User: The target is an ABM domain-containing protein from Actinomycetota, possibly just one domain of it. Where does this 93-residue minibinder sit on it?

Target sequence: MPEPREPAFVVSSEVHVEVDGADGLEGAFRDRLGAVDGWPGFRHLEVWRDVTRPGQYLMVSWWDAREDWVAYMRSDAHGRSHARMPDDPAPRAAGVRRWELVAE

Starting binder: MKKYYEKLLDLMKKRKIILYLAIYVVGQSKNAKDYKKNMREDLLQTISMFDDDEEIKNNAKKALKILDKMSDKEVKILFKPLKKLKKEVKEER

In silico complex, binder last:
């Protein structure tokens, strides 16, 4: 149908929350989708819940280029969204990871 | 002559990206000691993420230098108002 797009710049992060806080976190994720939607170079954001590890989430976003993601990360919209994330003092997961496509 | 925690607060007021990061890290931290460790890690990550942005990179480096000079007592003094800001941000209307 449409021509293949250029390979995305992909960012992922893990989020862990106590199980009884999961509804609040999922609301915060939906707010985050709203904050980034329409940002120049933003393609898509998904949040995945681990089916075997309650409270474990994976956030993945796709961007046209690294610099578009960096511009969003600098913005007040991102800063406010980030600062509003629920408290999670549990041991921290690996930080933000950045990915490039090597096969499809 | 300003204390190190005052210098860091001043930087946060001028550079909101550092402030928002500092507030986020409060939510990831059990206590002030944990906060110093986590904030240090996230400032290093910021320096790496924004390697092509001299302003943000240098401000993160400056924040890191100030943080590293803060005593445990100064970190506790900083942590309290940041916790209050975190609560206010979560309740933002």
């Amino acid at each position: 149908m449409p021509e293949p797009r250029e390979p995305a710049f992909v960012v992922s992060s893990e989020v862990h929350v106590e199980v009884d806080g999961a509804d609040g976190l999922e609301g915060a994720f939906r707010d985050r989708l709203g904050a980034v939607d329409g940002w120049p170079g933003f393609r898509h954001l998904e949040v995945w819940r681990d089916v075997t590890r309650p409270g474990q989430y994976l956030m993945v976003s796709w961007w046209d280029a690294r610099e578009d993601w960096v511009a969003y990360m600098r913005s007040d919209a991102h800063g406010r969204s980030h600062a509003r994330m629920p408290d999670d003092p549990a041991p921290r997961a690996a930080g933000v990871r950045r990915w490039e496509l090597v096969a499809e | 002559m300003k204390k190190y925690y005052e210098k860091l607060l001043d930087l946060m007021k001028k550079r909101k990206i550092i402030l928002y990061l500092a507030i986020y890290v409060v939510g990831q931290s059990k206590n002030a000691k944990d906060y110093k460790k986590n904030m240090r890690e996230d400032l290093l990550q910021t320096i790496s993420m924004f390697d092509d942005d001299e302003e943000i990179k240098n401000n993160a480096k400056k924040a890191l230098k100030i943080l590293d000079k803060m005593s445990d007592k100064e970190v506790k003094i900083l942590f309290k108002p940041l916790k209050k800001l975190k609560k206010e941000v979560k309740e933002e209307r």

Expert: It covers an arginine-rich site formed by the target's helical stretch from Arg66 to Arg84, the following loop, and the strand region around Arg92. The structures and binding effects described here may be plausible, but all are computed, not measured.

User: What does K16D do in the binder?

Expert: The modelled interface improves, and this variant becomes the baseline. Lys16, in a loop, only grazes the target's Asp76, while Asp16 grazes its Arg74. Elsewhere, binder Tyr20 and Tyr24 gain hydrogen bonds to target Asp76 and the Pro91 backbone, respectively, though some contacts with target Arg80 and Ala83 go. An acid probably suits this positive surface better.

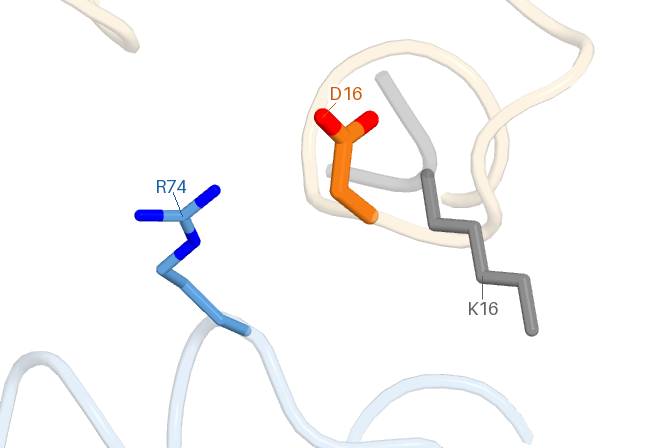
K16D beside target Arg74, with the old side chain in gray laid onto the new pose, the new one in orange and the target in blue. Each close-up shows one of several predicted models, with close polar atoms joined by dashes; the description keeps to bonds found in a majority of the models.

User: And I17Y, in the binder's second helix?

Expert: It comes out behind in the prediction. Ile17 rests against target Met73 and Arg74, whereas tyrosine keeps only Met73. The ring may fit this spot less well than a compact, branched side chain.

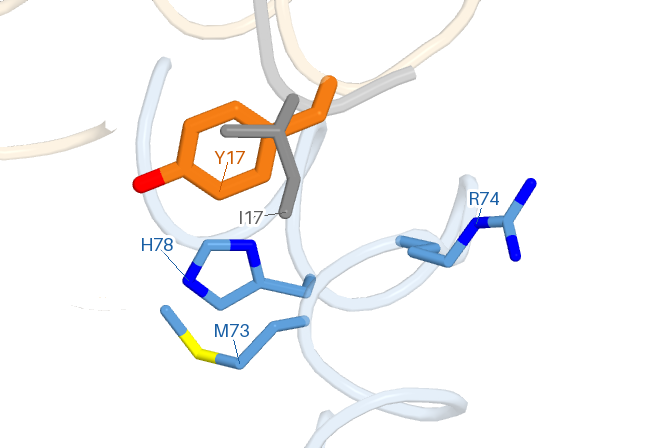
I17Y with target Met73, Arg74 and His78.

User: What about the loop substitution D52N?

Expert: Predicted binding is greatly reduced. Asp52 forms a salt bridge with target Arg66, and with asparagine no reliable pose emerges. Removing the charge while keeping the same short reach may leave too weak a partner for the arginine.

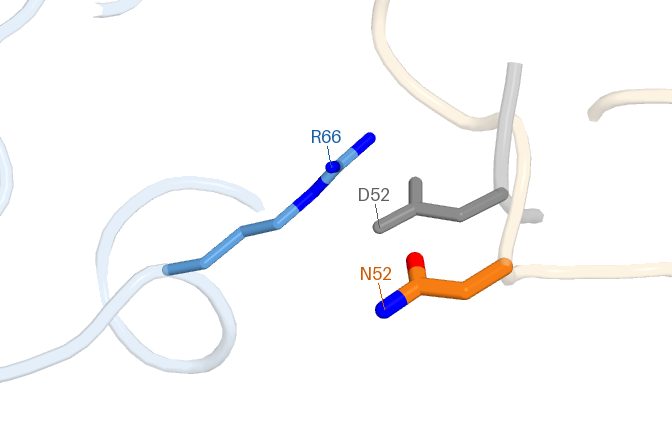
D52N with target Arg66.

User: How does I23L fare in the second helix?

Expert: The modelled interface deteriorates. Leucine settles against target Ala83, which Ile23 hardly reaches, but binder Lys86 and Val89 stop packing there, and binder Tyr24 loses its bond to the target's Pro91 backbone. Although Lys86 regains a hydrogen bond, the closer contact seems to come at its neighbours' expense.

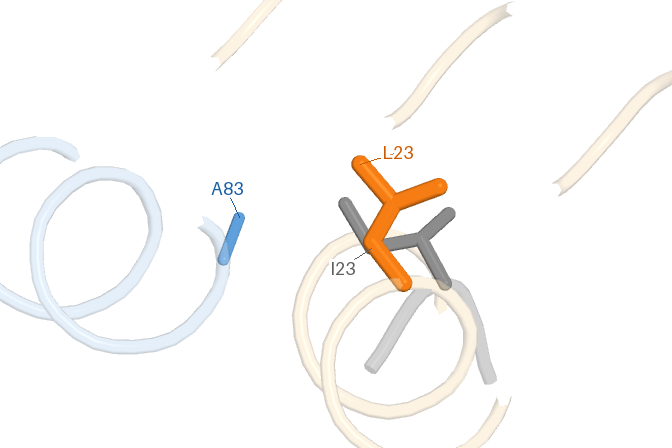
I23L with target Ala83.

User: What happens with K90E, in the fifth helix?

Expert: Predicted binding is reduced. Lys90 lies against target Ala83 and Arg84, with a backbone hydrogen bond to the latter. Glutamate keeps only Ala83 and sits near the target's Asp87, where like charges probably repel.

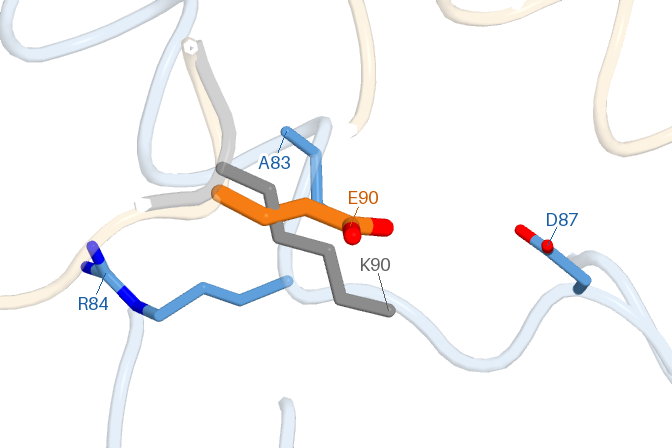
K90E with target Ala83, Arg84 and Asp87.

User: And I56T, in the fourth helix?

Expert: This variant falls behind the baseline in the prediction. Ile56 leans on target Arg74, which the smaller threonine only brushes, and binder Lys90 loses its backbone bond to target Arg84. Arginine's long hydrocarbon stem likely prefers the larger nonpolar neighbour.

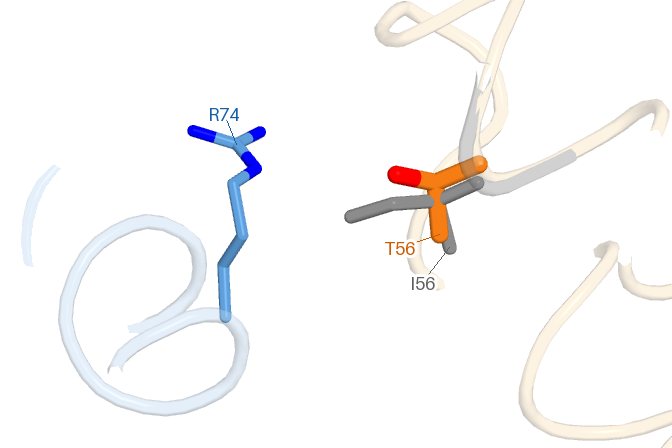
I56T with target Arg74, the old binder laid onto the new pose.

User: What does Y20A do in the second helix?

Expert: The modelled interface deteriorates sharply. Tyr20 lies over target Asp76 and Gly79 and hydrogen-bonds to that aspartate. Alanine yields no dependable pose, plausibly because a methyl group can neither cover that surface nor supply the bond.

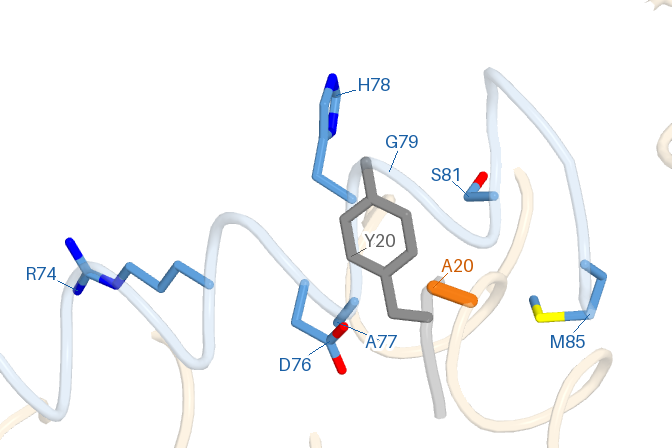
Y20A with nearby target residues, including Asp76, His78 and Gly79.

User: And Y20L at the same position?

Expert: It also comes out far behind in the prediction. Tyrosine's contacts with target Asp76 and Gly79 again give way to an uncertain placement. Nonpolar bulk alone appears insufficient, suggesting that the flat ring, its hydroxyl or both matter.

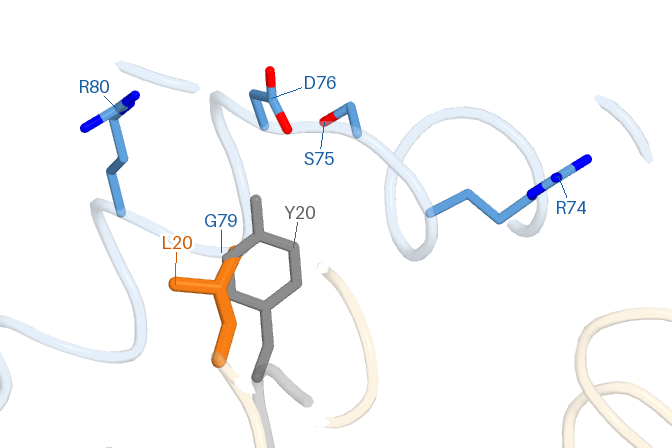
Y20L with nearby target residues, including Asp76, Gly79 and Arg80.

User: What about E92D, in the binder's tail?

Expert: Predicted binding is essentially unchanged, so the baseline keeps glutamate. The shorter aspartate trades a salt bridge with target Arg80 for simple packing and retains the backbone bond to target Arg84. Binder Asn38 gains a backbone bond to target Arg92, which may offset the loss.

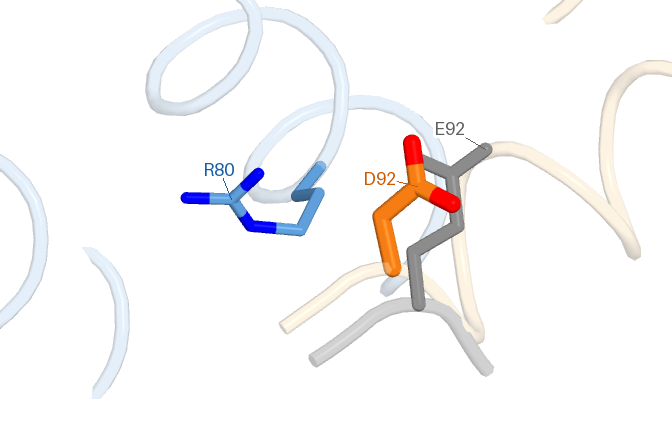
E92D with target Arg80.

User: How does I56E fare?

Expert: Predicted binding is strongly reduced. Where isoleucine packs against target Arg74, glutamate could in principle pair with it, yet the binder cannot be placed with confidence. Together with the threonine result, this suggests the position needs nonpolar packing.

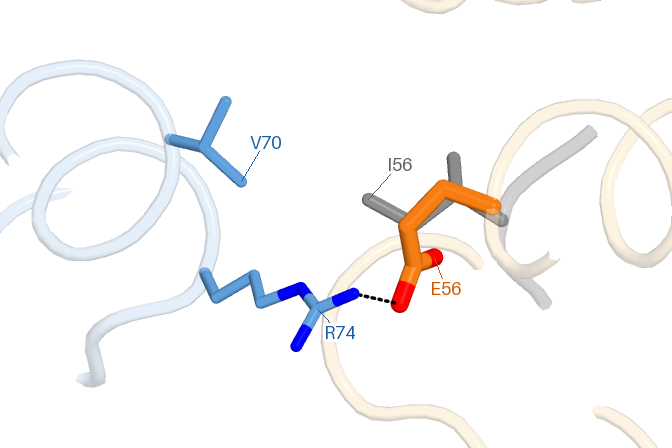
I56E with target Val70 and Arg74.

User: What does I17G do?

Expert: The modelled interface deteriorates badly. Glycine removes the side chain that touches target Met73 and Arg74, and no trustworthy pose results; it may also loosen the helix. Since tyrosine loses too, a medium-sized hydrophobic residue seems to fit best.

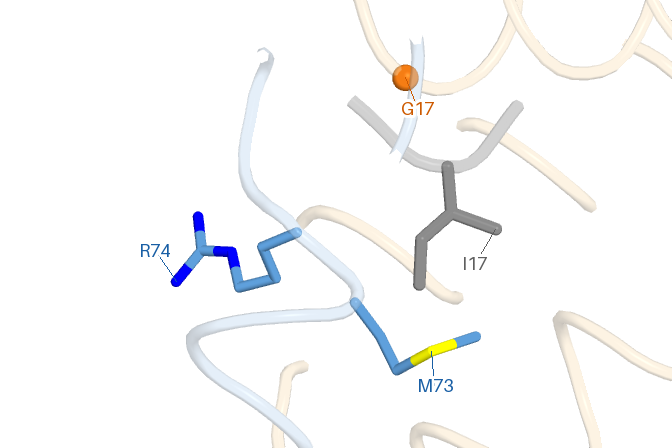
I17G with target Met73 and Arg74.

User: And D52Q?

Expert: It comes out far ahead in the prediction and joins K16D in the baseline. Gln52 still lies against target Arg66, with a hydrogen bond replacing the salt bridge. Binder Asn38 and Gln45 gain backbone-mediated bonds to target Arg92 and Ala93, respectively, while a little packing is lost elsewhere. Asparagine has the same amide, so glutamine's extra length is the likely difference, perhaps letting the binder settle better along the strand.

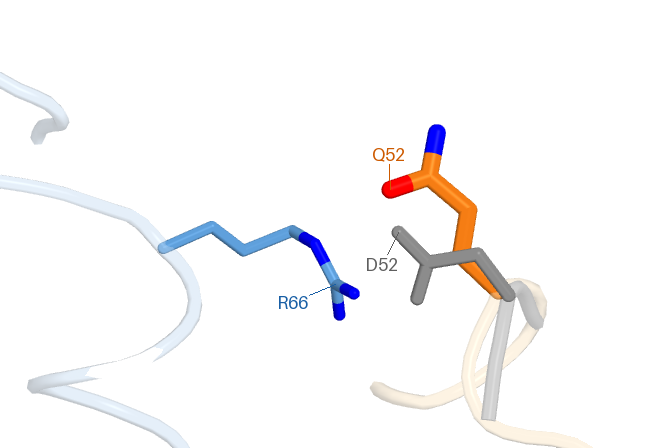
D52Q with target Arg66.

User: What happens with Q28I, in the second helix?

Expert: Against the new baseline, predicted binding is greatly reduced. Gln28 touches target Ala90 and hydrogen-bonds to the target's Pro91 backbone and Arg92. Isoleucine packs against target Asp87, Ala90 and Arg92 but cannot make those bonds, and binder Asn38 loses its hold on that arginine. Packing apparently cannot replace this polar network.

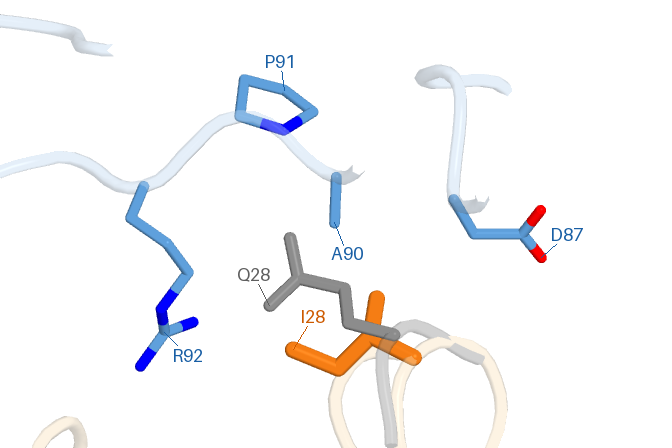
Q28I with target Asp87, Ala90, Pro91 and Arg92.

User: And G27F, next door?

Expert: The variant lands far behind in the prediction. Gly27 just skims target Asp87, and phenylalanine leaves no convincing pose. There is probably no room for a ring where the helix passes the target's loop.

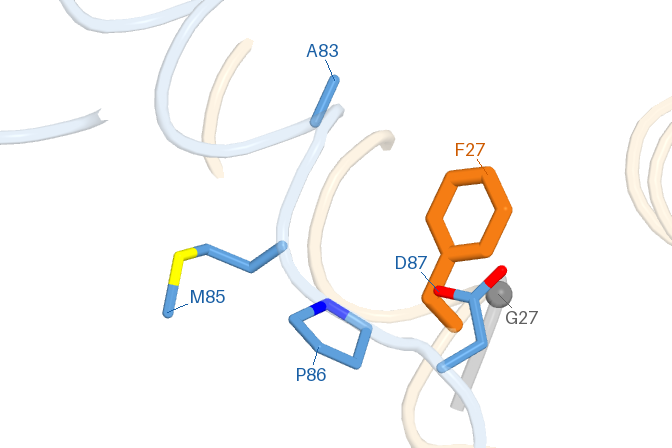
G27F laid onto the earlier pose, with target Ala83, Met85, Pro86 and Asp87.

User: What about D42T, in the third helix?

Expert: The modelled interface deteriorates severely. Asp42 forms a salt bridge with target Arg92, and with threonine the binder's placement becomes unreliable. Loss of the charge is a likely cause, though threonine's branched shape may contribute.

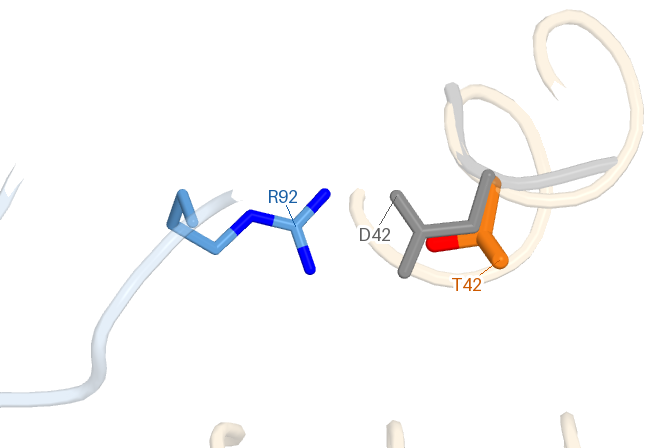
D42T laid onto the earlier pose, with target Arg92.

User: How does Y24G fare in the second helix?

Expert: Predicted binding is much reduced. Tyr24 rests on target His82 and bonds to the target's Pro91 backbone, whereas glycine scarcely meets the histidine. The baseline's salt bridge from binder Asp16 to target Arg74 also disappears, as does the backbone bond from binder Glu92 to target Arg84, so the ring may help position the whole binder.

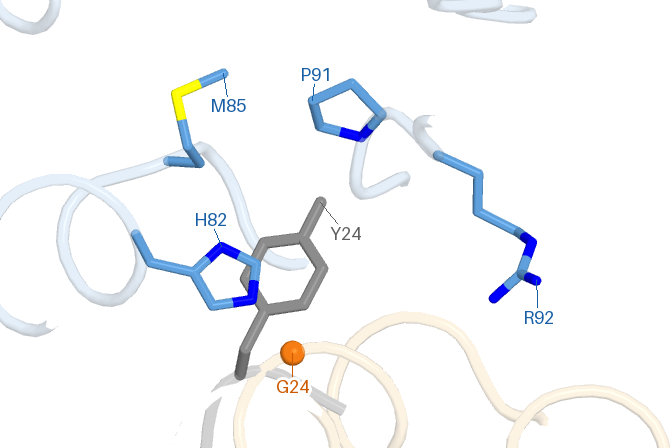
Y24G with target His82, Met85, Pro91 and Arg92.

User: Which design is best overall?

Expert: The one carrying K16D and D52Q, which comes out far ahead of the start in the prediction and has a confidently modelled interface.

Final binder: MKKYYEKLLDLMKKRDIILYLAIYVVGQSKNAKDYKKNMREDLLQTISMFDQDEEIKNNAKKALKILDKMSDKEVKILFKPLKKLKKEVKEER

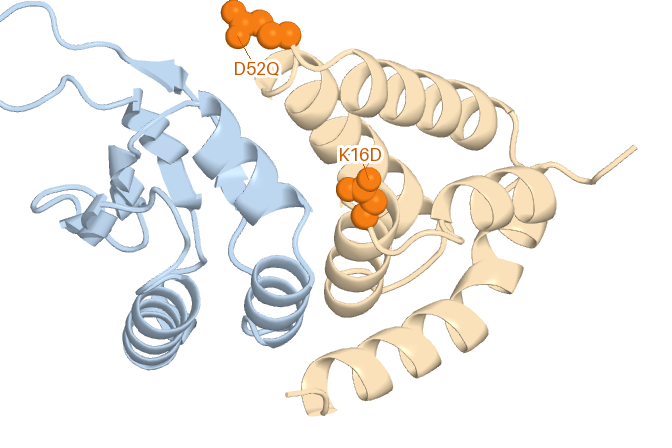
The final complex, with the target in pale blue, the binder in pale orange and the K16D and D52Q side chains as orange spheres.

User: What does this target want from a binder?

Expert: Along the target's helical stretch, the predictions favor tyrosines at binder positions 20 and 24, which combine packing with hydrogen bonds, and isoleucines at 17 and 56 against target Arg74. Binder Met49 and Phe50 cover the nonpolar patch around target Trp69, though no substitution tests them.

Around the target's arginines, they favor well-placed polar side chains on the binder: Asp16 near target Arg74, Gln28 and Asp42 at target Arg92, and Gln52, rather than a shorter acid or amide, at target Arg66.

They disfavor bulk at binder position 27, leucine at 23, a ring or glycine at 17, smaller replacements for the two tyrosines, polar residues at 56, and an acid at 90 near target Asp87. Even on this arginine-rich surface, negative charge is predicted to help only where shape and reach also fit.